The target is a TetR-like C-terminal domain-containing protein from an unclassified Roseburia: MLIKITDDIMEEYRKRAEKLENDFFSYEAILLIFRYFKTYKKFILSVYKAGLAYIYLDLFDQELENHMGDMPYNDIHRYKVYFYSGALYNVFLKWLQNGMKEHPSAMASMVTEMLEQGAYPLA

The starting design is a 63-residue minibinder: EEEELLRLARSARSKDGLKALLRFARRRWQKLTGSSEKSSFAGIFAVMLFVLLPVGIVIEEEQ

Computed backbone of the complex, before any changes:
Amino acid sequence: MLIKITDDIMEEYRKRAEKLENDFFSYEAILLIFRYFKTYKKFILSVYKAGLAYIYLDLFDQELENHMGDMPYNDIHRYKVYFYSGALYNVFLKWLQNGMKEHPSAMASMVTEMLEQGAYPLA
Amino acid sequence: EEEELLRLARSARSKDGLKALLRFARRRWQKLTGSSEKSSFAGIFAVMLFVLLPVGIVIEEEQ
Repeated sequence: MLIKITDDIMEEYRKRAEKLENDFFSYEAILLIFRYFKTYKKFILSVYKAGLAYIYLDLFDQELENHMGDMPYNDIHRYKVYFYSGALYNVFLKWLQNGMKEHPSAMASMVTEMLEQGAYPLA
Repeated sequence: EEEELLRLARSARSKDGLKALLRFARRRWQKLTGSSEKSSFAGIFAVMLFVLLPVGIVIEEEQ
């Protein structure tokens, strides 16, 4: 039962990610993240309340590096991914710590607006 | 496989246990995506959720 629930969630992500072929940081992908974490809020927050919040960052770091393994080591584009991924992770973590009060759609809209405009114009 | 997932989730409080659970999650992600040729940002969180959900459920059952 538990393994089926987790597999069903992963399969839904796979199907939606397939639809979003062009967009690593799309509104739809980010909305999916906030929706599923809110849906399972009780269990996600139990990890935090048990003093295991370090697991969030450790998992994020390991999976991000797994994703980055295909990029050239010296490519400046690599640091753009770190920049945006770190920002999104931090926003996600604060939302989680605050009890996931804001609706997933409001969070996804804010994040995608910031990604499209950038946190700081570099040009 | 259900028993293995629960056993790994119970051991996830240690670094070694968490590593093992994450490997389990990645293998299942690879099965669902086929060749695992492309990871997306959403895919990162899917694997995280695959790990965090069982750990949280075990914690709740212990209370």

The site is largely helical and hydrophobic. The binder's helix 1 meets the target's N-terminus, helix 2 reaches target Asp7, Met10, Leu59 and Glu63, and helix 3 lies along an aromatic-rich surface. Nothing here is measured: all structures and effects on binding are computed.

What does p.Arg26Asp + p.Phe45Val do to the binder? Its Arg26 forms a salt bridge with target Glu63, and its Phe45 rests against target Ile33 and Phe60.

Result: Predicted affinity falls sharply, so the starting design stays. Asp26 puts a negative charge beside target Glu63, and Val45 loses target Phe60. Repulsion and poorer packing probably both contribute.

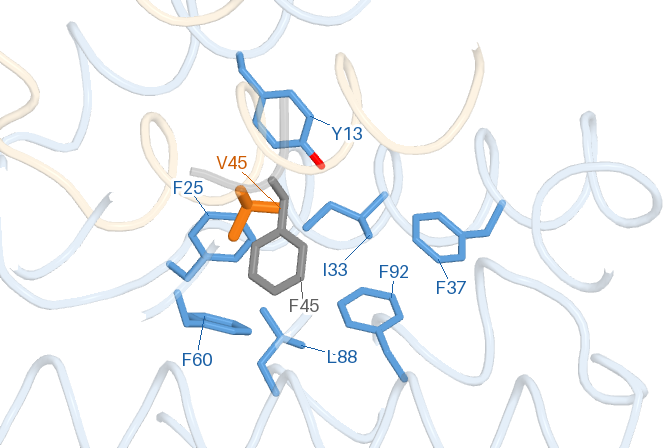
The mutation p.Phe45Val, old side chain gray and new orange, with target residues including Ile33 and Phe60 in blue. Dashes in these pictures mark polar contacts in a single prediction; some don't hold up in repeat predictions, and the text doesn't count them.

Does branching matter in p.Leu22Ile, where the leucine touches target Leu59?

Result: The variant ranks about the same and is not kept. Isoleucine also reaches Leu59, so either shape seems to serve.

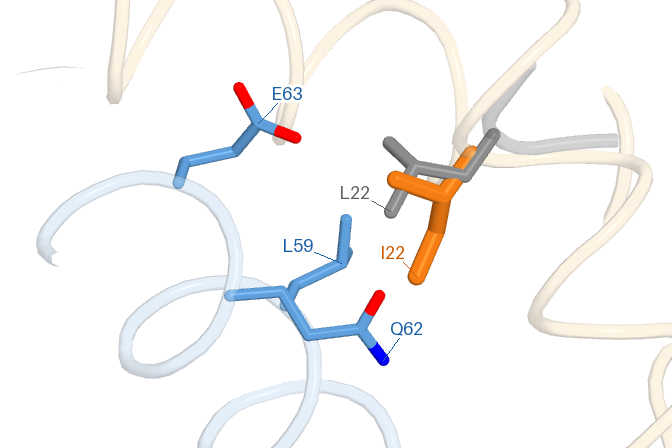
The mutation p.Leu22Ile near target Leu59, Gln62 and Glu63.

What about p.Glu2Trp + p.Phe50Leu? Glu2 hydrogen-bonds to the backbone of target Met1, Leu2 and Ile3, while Phe50 lies against target Thr6 and Met10.

Result: The pair is predicted to destabilize the complex and is dropped. Trp2 touches target Ile3, Lys4 and Thr6 but hydrogen-bonds only to Ile3, and Leu50 loses target Thr6. Either loss could be responsible.

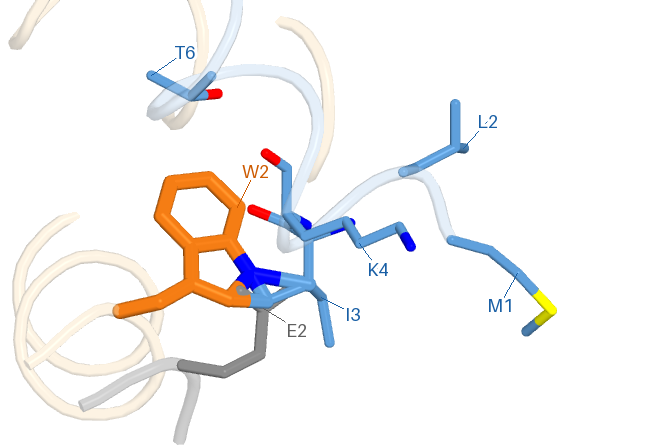
The mutation p.Glu2Trp beside target Met1, Leu2, Ile3, Lys4 and Thr6.

Suppose p.Phe50Tyr adds a hydroxyl to that ring beside target Thr6 and Met10. What follows?

Result: Predicted affinity rises, making this the best design so far. Tyr50 keeps both contacts and hydrogen-bonds to target Thr6 and Asp7. It likely suits a spot where hydrophobic and polar surfaces meet.

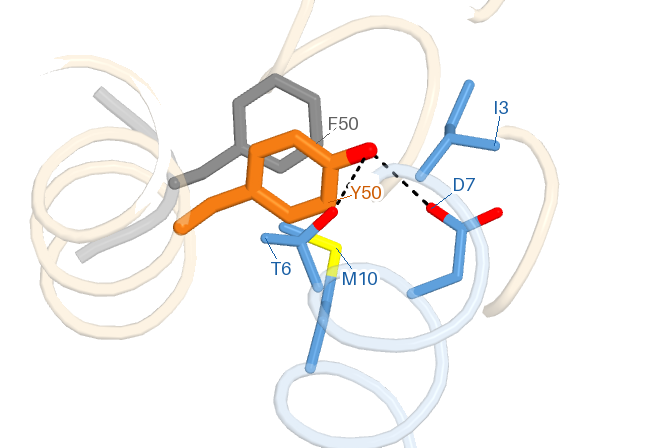
The mutation p.Phe50Tyr with target Thr6, Asp7 and Met10.

How does p.Pro54Ala fare, replacing a helix 3 proline that contacts target Leu2 and Thr6?

Result: It ranks higher and is carried forward. Ala54 only grazes those residues, so its contacts do not explain the gain. Restoring the backbone amide hydrogen that proline lacks may favor the helix.

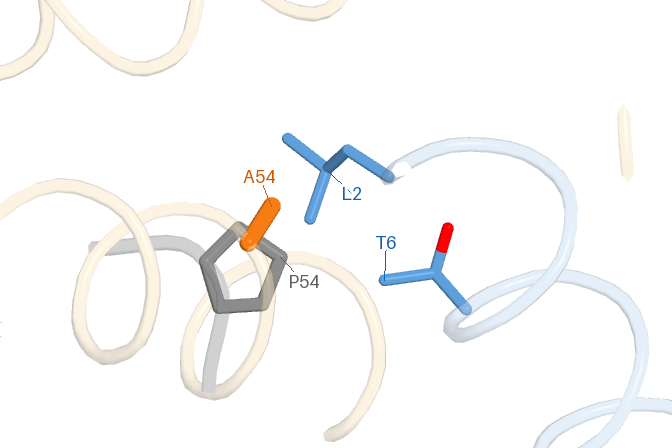
The mutation p.Pro54Ala beside target Leu2 and Thr6.

What if one leucine grows and another shrinks, in p.Leu32Phe + p.Leu49Ala? Leu32 touches target Met10 and Glu11; Leu49 touches target Tyr36 and makes a backbone hydrogen bond to target Tyr56.

Result: This variant ranks lower and is discarded. Phe32 additionally reaches target Asp7 and Arg14, while Ala49 keeps target Tyr36 but loses the hydrogen bond. Alanine may underfill its space, or the ring may crowd its neighbors.

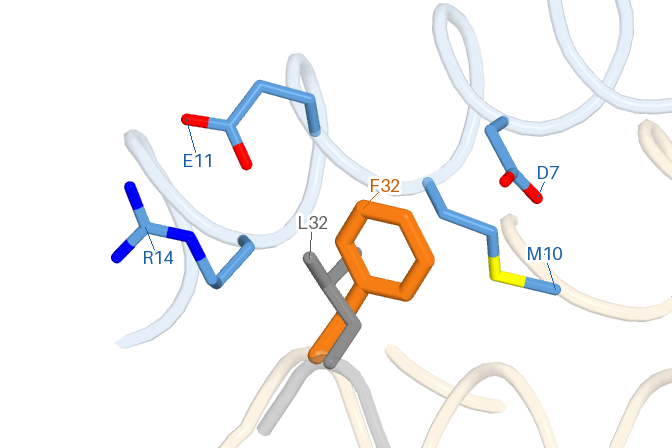
The mutation p.Leu32Phe with target Asp7, Met10, Glu11 and Arg14.

What comes of p.Glu1Asp + p.Arg26Gln? Glu1 just brushes target Ile3, and Arg26 pairs with target Glu63.

Result: Predicted affinity holds level, and neither mutation is kept. Asp1 remains peripheral, and Gln26 hydrogen-bonds to target Glu63, suggesting that a neutral donor can replace the salt bridge.

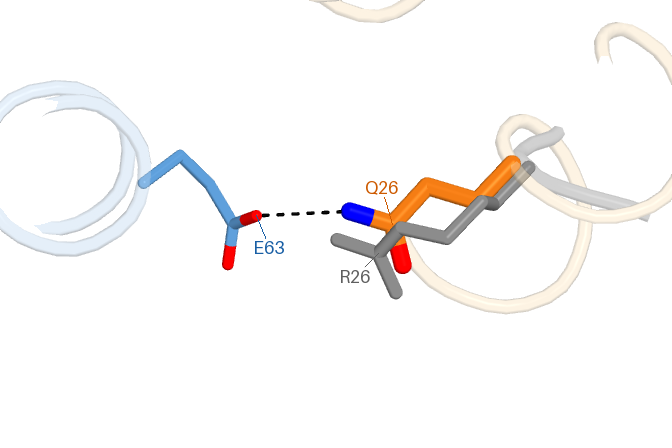
The mutation p.Arg26Gln beside target Glu63.

Does p.Ala20Pro matter, at a helix 2 position with no lasting target contact?

Result: The ranking hardly moves, and alanine stays. Pro20 makes no lasting contact either. Proline often disturbs helices, but this position apparently tolerates it.

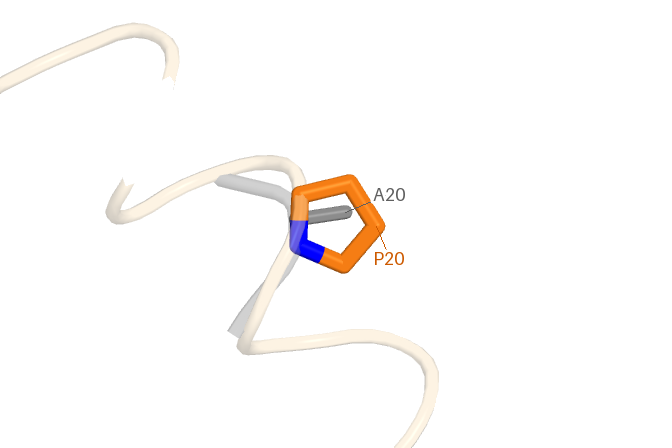
The mutation p.Ala20Pro, with no target residue near enough to draw.

Where does p.Leu49Phe + p.Glu60Leu land? Leu49 contacts target Tyr36 and Tyr56. Glu60 lies against target Phe43, with a salt bridge to target Lys42 and a hydrogen bond to target Ser46.

Result: It roughly ties the best design so far and is set aside. Phe49 nestles among target Ile9, Tyr36, Phe37, Tyr40 and Ile44, while Leu60 keeps its neighbors but forfeits the polar bonds. A gain may offset a loss, or both may be neutral.

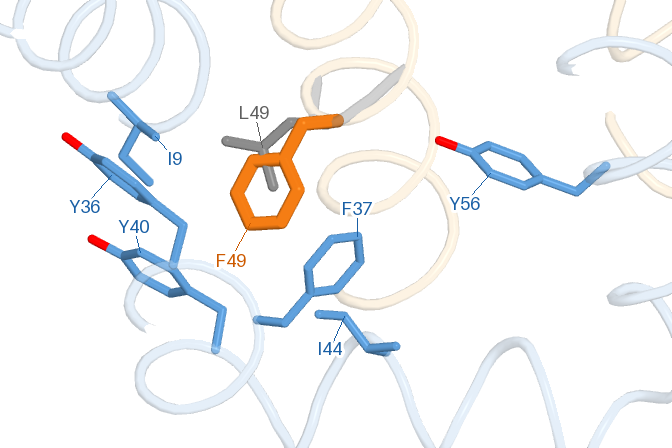
The mutation p.Leu49Phe among target Ile9, Tyr36, Phe37, Tyr40 and Ile44.

What happens with two lysines, p.Leu32Lys + p.Ile57Lys? Leu32 adjoins target Met10 and Glu11, and Ile57 touches target Leu2 and Phe43.

Result: They are predicted to destabilize the complex greatly and are rejected. Both keep those neighbors, and Lys32 even forms a salt bridge with target Glu11. Placing charge against hydrophobic side chains probably costs more than that bridge returns.

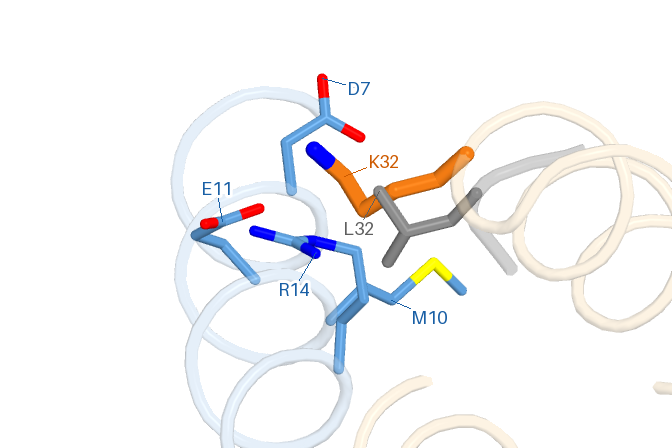
The mutation p.Leu32Lys near target Met10 and Glu11.

And p.Glu1Asp + p.Ala54Gly? Glu1 scarcely reaches target Ile3, and Ala54 skims target Leu2 and Thr6.

Result: Predicted affinity is essentially unchanged, so neither is adopted. The contacts remain faint. Glycine's showing suggests that the earlier gain at position 54 comes from removing proline.

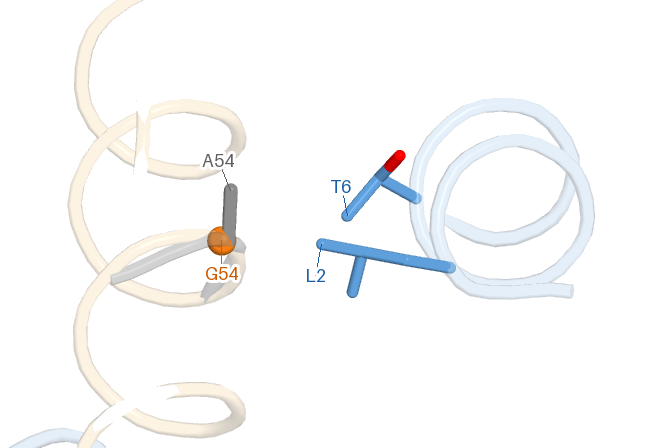
The mutation p.Ala54Gly beside target Leu2 and Thr6.

How about p.Leu18Ala + p.Leu32Met, both in helix 2? Leu18 rests on target Ile55 and Leu59, and Leu32 on target Met10 and Glu11.

Result: The pair is predicted to stabilize the complex, and both are carried forward. Ala18 now touches target Tyr56, which gains a hydrogen bond with the backbone of binder Ala12. Met32 adds target Asp7. A smaller residue may let the binder resettle, and flexible methionine may fit better, but neither is tested alone.

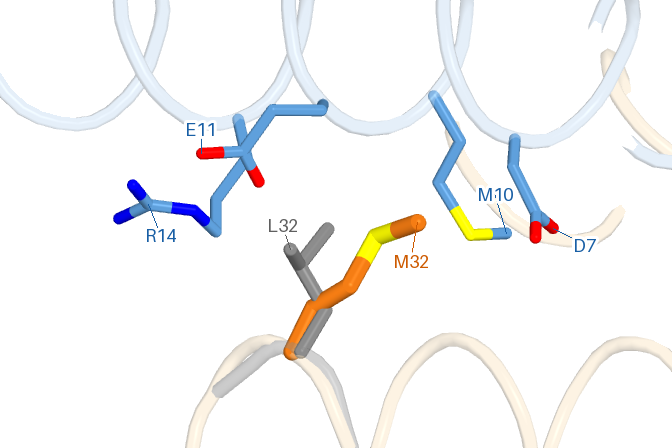
The mutation p.Leu32Met with target Asp7, Met10 and Glu11.

What does p.Arg13Lys + p.Lys19Tyr bring? Arg13, in a loop, touches target Leu52, and Lys19 touches target Leu59.

Result: The variant ranks about level and is left behind. Lys13 keeps target Leu52, and Tyr19 spans target Leu59 and Gln62. Added contact need not raise predicted affinity.

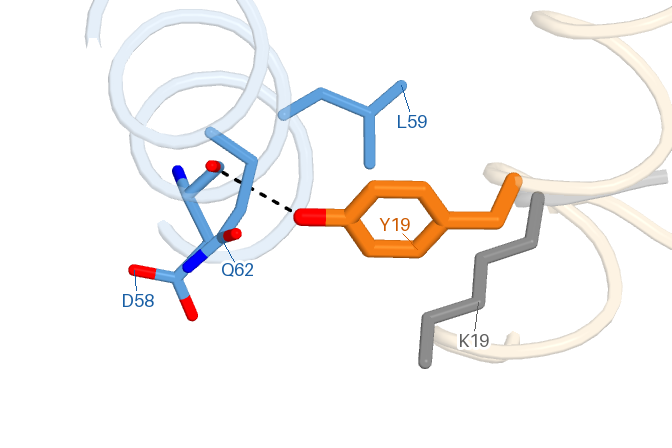
The mutation p.Lys19Tyr near target Asp58, Leu59 and Gln62.

What if p.Glu60Gln removes a charge? Glu60 now sits against target Lys42, Phe43 and Ser46, hydrogen-bonding to the serine.

Result: No real change is predicted, and glutamate stays. Gln60 preserves the packing and the hydrogen bond, so the charge appears dispensable.

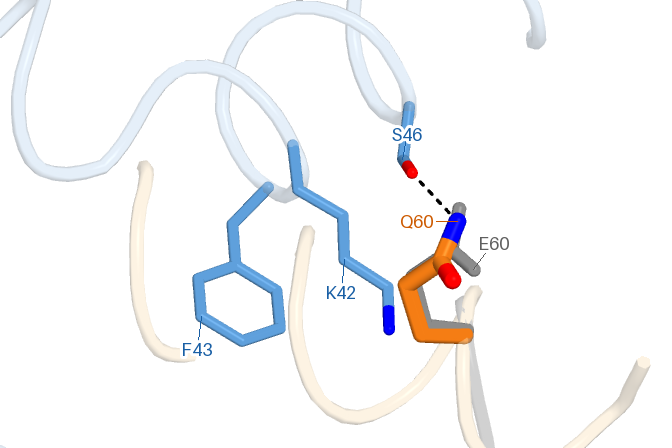
The mutation p.Glu60Gln with target Lys42, Phe43 and Ser46.

How does a ring do in p.Leu22Phe, with the leucine now against target Phe60 and Glu63?

Result: It ranks much the same and is not retained. Phe22 contacts target Tyr56 and Leu59 instead, apparently an even trade.

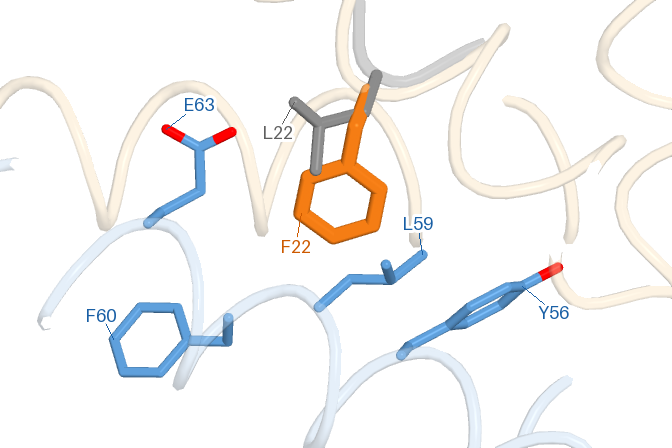
The mutation p.Leu22Phe among target Tyr56, Leu59, Phe60 and Glu63.

What follows from p.Glu2Ile + p.Ala12Leu? Glu2 hydrogen-bonds to the backbone of target Leu2 and Ile3, and Ala12 has its backbone bond to target Tyr56.

Result: Predicted affinity falls steeply, and the pair is dropped. Ile2 touches only target Ile3, Leu12 meets target Leu52, and those hydrogen bonds vanish. Hydrophobic contact probably cannot replace them, though each mutation's share is unknown.

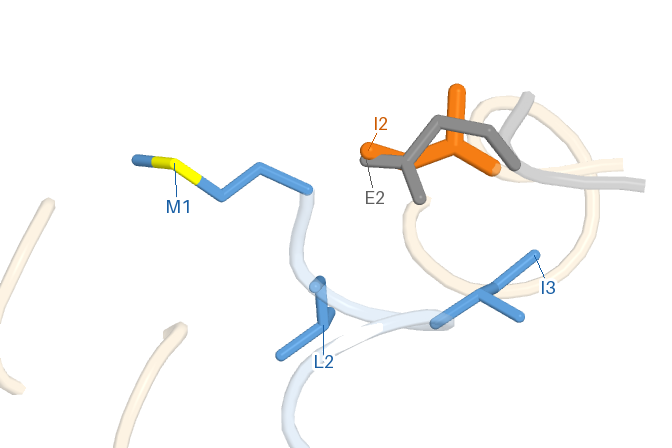
The mutation p.Glu2Ile beside target Met1, Leu2 and Ile3.

The best design overall, p.Leu18Ala + p.Leu32Met + p.Phe50Tyr + p.Pro54Ala, ranks far higher than the start and has a confidently predicted interface: EEEELLRLARSARSKDGAKALLRFARRRWQKMTGSSEKSSFAGIFAVMLYVLLAVGIVIEEEQ

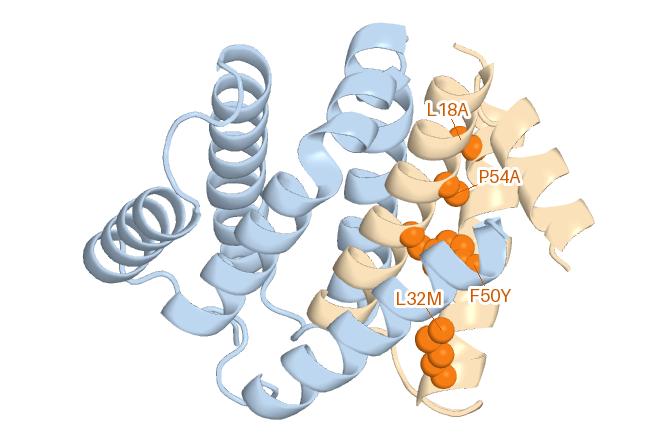
The whole complex, target pale blue and binder pale orange, with side chains that differ from the start as orange spheres.

The predictions favor a binder with a hydrophobic helix 3, where Phe41, Phe45, Leu49, Leu52, Leu53 and Ile57 cover the target's aromatic-rich surface. The clearest gains are tyrosine at binder position 50, bonding to target Thr6 and Asp7, and a small residue instead of proline at 54. Binder Ala18 and Met32 are favored as a pair.

Around that core, the predictions favor binder Glu2 against the target's N-terminal backbone and a hydrogen-bond donor at 26 facing target Glu63. Binder position 22 accepts several hydrophobic shapes, and 60 takes glutamate or glutamine. On the evidence of paired mutations only, they disfavor hydrophobic residues at 2, leucine at 12 or 50, negative charge at 26, small side chains at 45 or 49, and lysines at 32 and 57.